Scientist: The target is a PqqD family protein from Porphyromonas, with this sequence: MRVKDNLSLRKIADEYIMIADVGDHLDYTKAIGLNETAVYLIESVQGKEFDAELWAKLLTERYEVSYEEALADVAKLIDKLREVGILE

The starting nanobody, numbered sequentially along its chain, is: EVQLQASGGGFVQPGGSLRLSCAASGATLRTSVMGWFRQAPGKEREFVSAIRWLIFPRHYYADSVKGRFTISRDNSKNTVYLQMNSLRAEDTATYYCAWRRVREKSDPYDYWGQGTQVTVSS

Colleague: Every structure and binding effect here is a model's informed guess, computed rather than measured.

Scientist: What does V102L do? The binder's V102, in CDR3, rests against the target's Y63.

Colleague: It is computed to be highly favorable and becomes the running best. L102 forms a backbone-to-backbone hydrogen bond with the target's E64, and the binder's L54 and I55 gain packing, though some hydrogen bonds elsewhere disappear. Leucine may help the loop settle against the target's backbone.

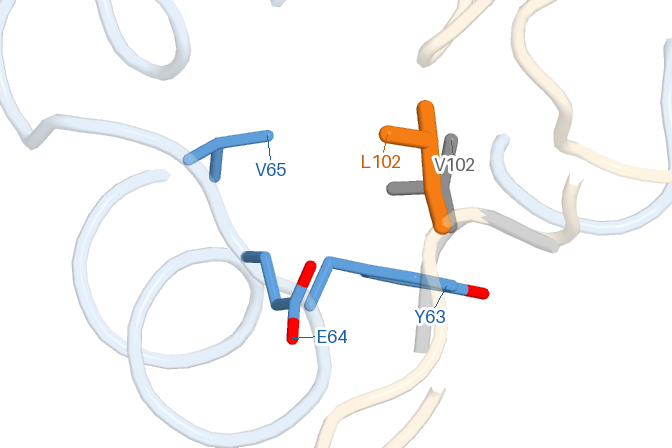
V102L beside target Y63, E64 and V65, with the old side chain gray, the new one orange and target residues blue. In every panel, a dashed line is a polar contact in that particular model; the discussion ignores those that don't recur across predictions.

Scientist: And T31I, in CDR1? The threonine hydrogen-bonds to the target's E36 and T37 and lies against Y63.

Colleague: The predicted effect is strongly negative, so T31 stays. Isoleucine touches the target's E36 and Y63 but makes neither hydrogen bond, and the binder's L102 loses its backbone bond. Threonine's hydroxyl probably matters at this polar spot.

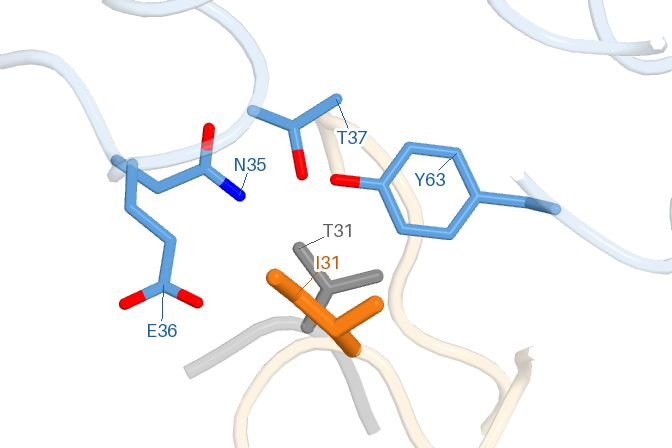
T31I with target N35, E36, T37 and Y63.

Scientist: In CDR2, L54 nestles among the target's T37, L59, Y63, V65, A70 and D73, its backbone bonded to N35 and T37. How does L54H fare?

Colleague: It is a far poorer predicted binder. The model cannot place it reliably, so there are no new contacts to interpret. A polar ring plausibly fits this largely hydrophobic patch badly.

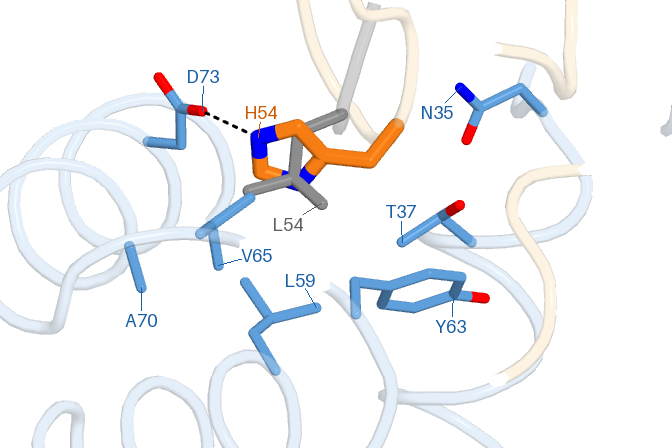
L54H with target N35, T37, L59, Y63, V65, A70 and D73.

Scientist: Its neighbor I55 contacts the target's T37, L59, D73, V74 and L77, with backbone bonds to N35 and D73. What about I55A?

Colleague: That is computed to be very unfavorable. Alanine only grazes the surrounding target residues, and the binder's F56 loses its backbone bond to the target's D73. A methyl group is probably too small to fill the space.

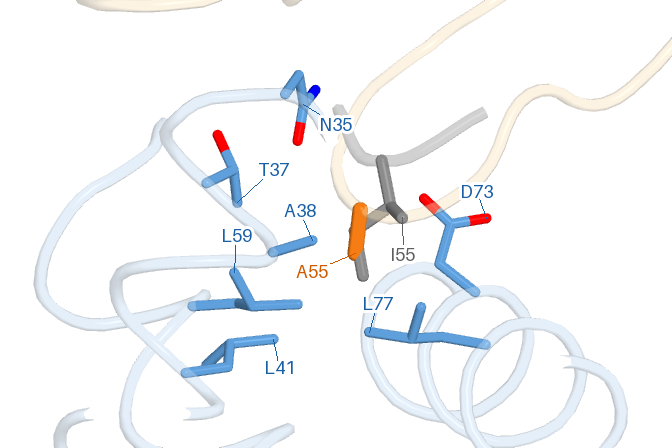
I55A with target N35, T37, A38, L41, L59, D73 and L77.

Scientist: F56 lies along the target's helix at D73, K76, L77 and K80, and its backbone bonds to D73. What happens with F56G?

Colleague: The predicted effect is negative. Glycine keeps the backbone bond but loses the packing. The ring likely contributes by covering the target's L77 and the hydrocarbon stems of the lysines.

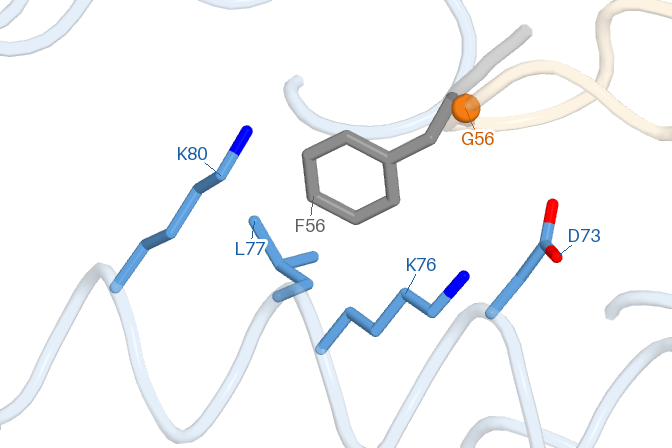
F56G with target D73, K76, L77 and K80.

Scientist: What does L54R do, where leucine sits among the target's L59, Y63, V65 and A70?

Colleague: Predicted binding is much poorer, and L54 stays. Again no trustworthy pose emerges. Burying a charge among those side chains would presumably be costly.

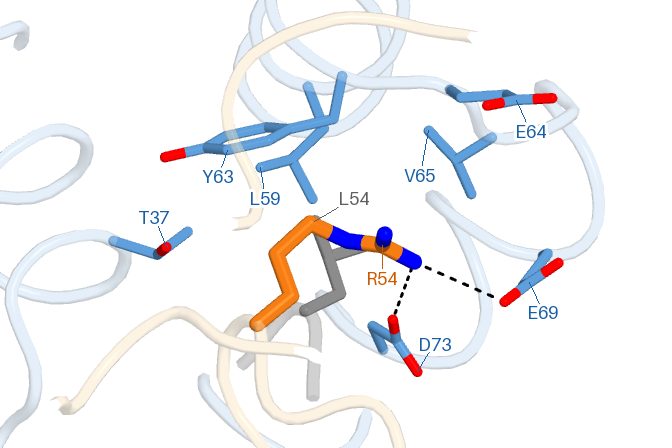
L54R with target T37, L59, Y63, E64, V65, E69 and D73.

Scientist: R30, in CDR1, only brushes the target's E36. How does R30S compare?

Colleague: It is a better predicted binder and joins V102L in the running best. Serine hydrogen-bonds to the target's N35, and the binder's T31 regains a hydrogen bond to E36. A short polar side chain seems to suit this spot better than a long one making little contact.

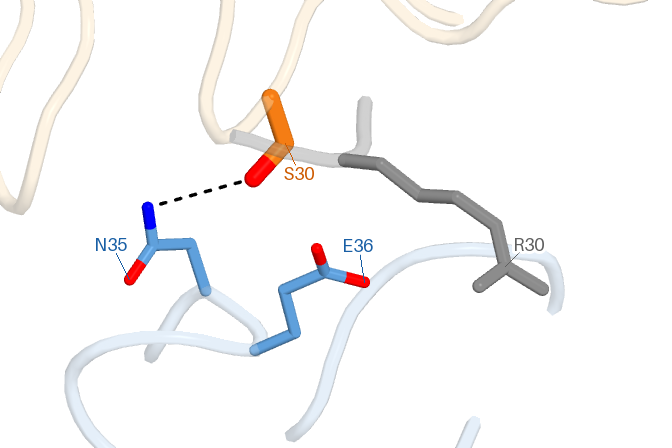
R30S with target N35 and E36.

Scientist: And F56L, replacing the ring that covers the target's D73, K76, L77 and K80?

Colleague: The mutation is computed to be unfavorable. Leucine reaches the target's K76 and K80 but loses L77 and D73, including the backbone bond. Together with glycine, this suggests the helix favors a broad side chain.

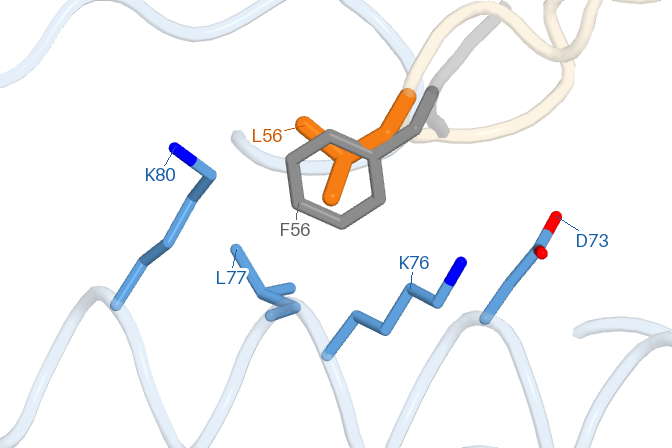
F56L with target D73, K76, L77 and K80.

Scientist: L102 has its backbone bond to the target's E64. What about L102H?

Colleague: The predicted effect is large and negative. Histidine holds no consistent contact with the target, and the binder's S30 and T31 lose hydrogen bonds to the target's N35 and T37. The change may disturb how the whole binder sits.

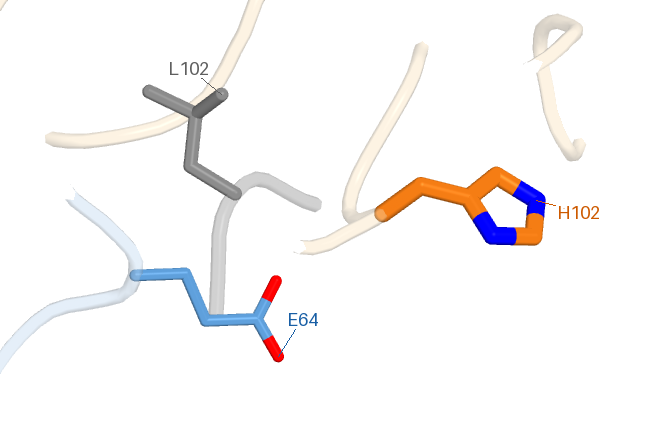
L102H near target E64, with the old binder laid onto the new pose.

Scientist: R103, also in CDR3, leans on the target's Y63 near the like-charged R62. What does R103S do?

Colleague: Predicted binding is about the same, so the running best keeps R103. Serine still touches the target's Y63. Removing the charge brings no clear gain, so any repulsion is probably minor.

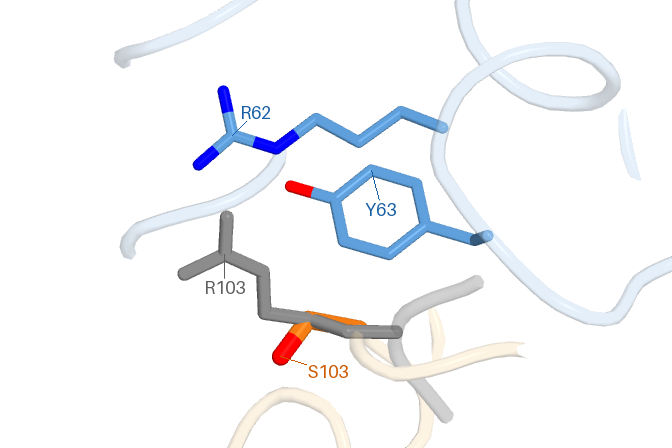
R103S with target R62 and Y63.

Scientist: How about L102G, at the residue whose backbone pairs with the target's E64?

Colleague: This design is a much poorer predicted binder. Glycine loses that bond and merely skims the target's Y63, while the binder's S30 and T31 lose bonds to N35 and E36. Even a backbone bond can depend on the side chain, perhaps through loop shape.

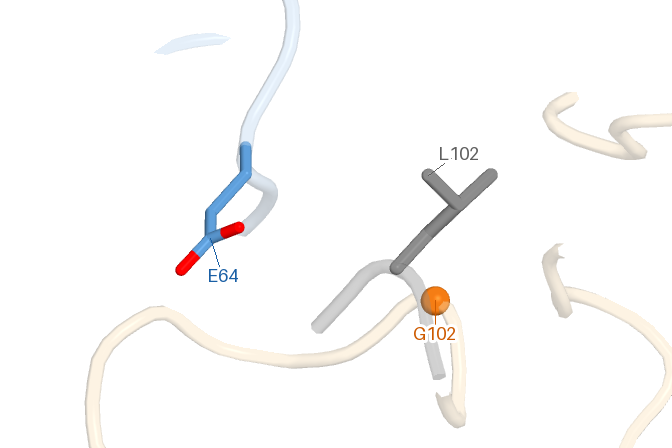
L102G near target E64.

Scientist: And L102R, at that same contact with the target's E64?

Colleague: It is computed to be strongly unfavorable. Arginine rests on the target's Y63, makes no salt bridge with E64, and loses the same bonds as glycine. Of the residues tried, only leucine gives that backbone pairing, though the contacts do not explain why.

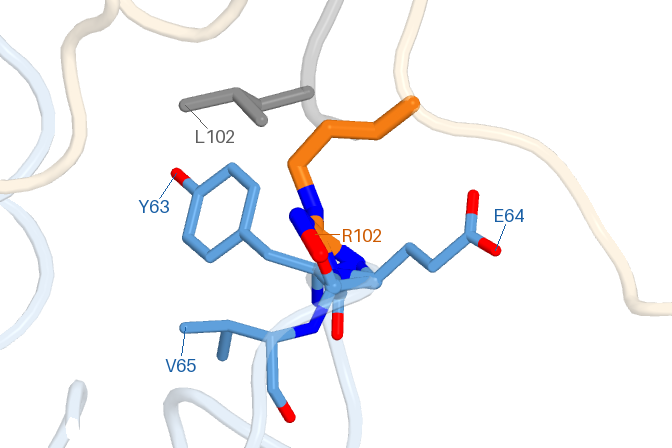
L102R with target Y63, E64 and V65.

Scientist: T31 now hydrogen-bonds to the target's E36 and T37 and presses against E36 and Y63. What does T31Q do?

Colleague: The predicted effect is negative. Glutamine bonds to the target's T37 and Y63 but gives up E36 and the packing. Given the isoleucine result, the site seems to favor a side chain both compact and polar.

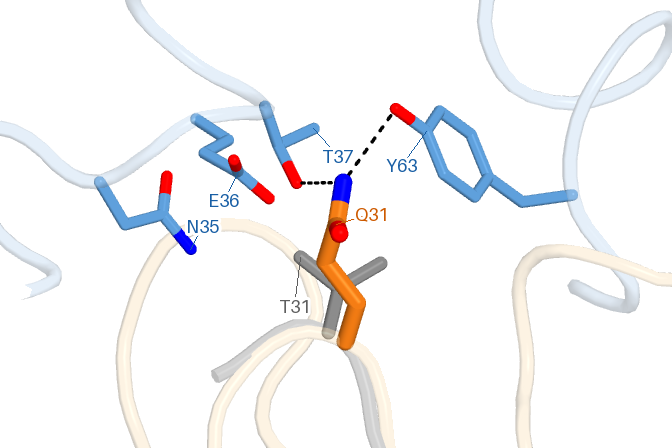
T31Q with target N35, E36, T37 and Y63.

Scientist: R52, in CDR2, forms a salt bridge with the target's E69, lies against it, and bonds to the backbone of E64. What about R52D?

Colleague: That makes a far poorer predicted binder. Aspartate has no lasting target contact, and the binder's R58 loses its own salt bridge to the target's E69. A short, negative side chain probably cannot reach this acidic surface and may be repelled.

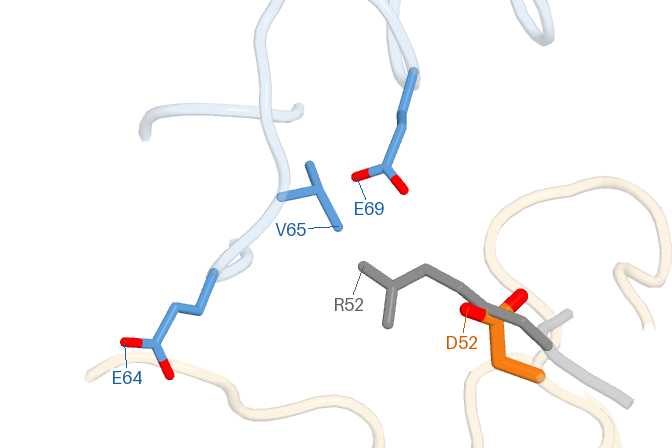
R52D with target E64, V65 and E69.

Scientist: And R103K, where arginine touches the target's Y63 close to R62?

Colleague: The predicted effect is essentially neutral, and R103 stays. Lysine keeps both neighbors and adds a salt bridge to the target's E36, without evident benefit. The position appears tolerant.

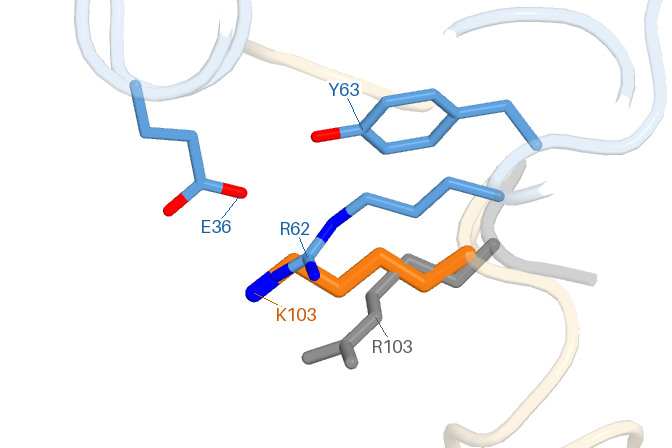
R103K with target E36, R62 and Y63.

Scientist: R58, in CDR2, makes salt bridges with the target's E69 and D73. How does R58I fare?

Colleague: It is computed to be unfavorable. Isoleucine forms neither bridge and hardly reaches the target's D73, so the lost charge pairing is the likely cause.

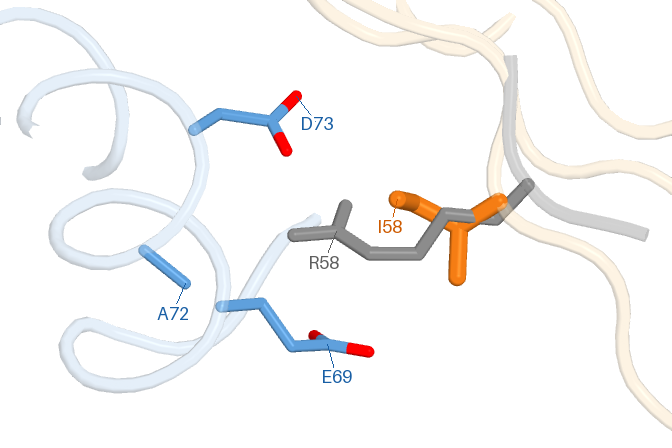
R58I with target E69, A72 and D73.

Scientist: Which design is best overall?

Colleague: R30S+V102L, a far better predicted binder than the start, although its modelled interface is only moderately confident. Its sequence is: EVQLQASGGGFVQPGGSLRLSCAASGATLSTSVMGWFRQAPGKEREFVSAIRWLIFPRHYYADSVKGRFTISRDNSKNTVYLQMNSLRAEDTATYYCAWRRLREKSDPYDYWGQGTQVTVSS

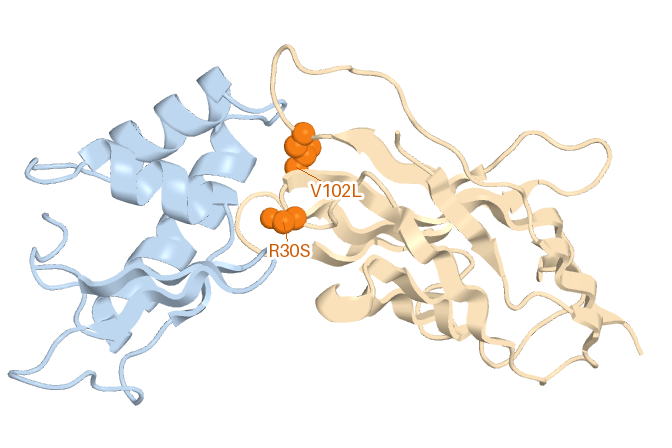
The final complex, with the target pale blue, the binder pale orange and the side chains changed from the start as orange spheres.

Scientist: What does this target want from a binder?

Colleague: The predictions favor a hydrophobic CDR2 tip: L54 against the target's Y63, V65 and A70, I55 against V74 and L77, and an aromatic F56 along K76, L77 and K80. Beside it, they favor positive R52 and R58 facing the target's acidic E69 and D73. In CDR1, small hydroxyl side chains, S30 and T31, suit the target's N35, E36 and T37. In CDR3, leucine at 102 appears to support backbone pairing with the target's E64, while 103 accepts arginine, lysine or serine.

The predictions argue against polar or charged residues at binder position 54, smaller ones at 55 or 56, bulkier ones at 31, replacing leucine at 102, and losing the positive charge at 52 or 58.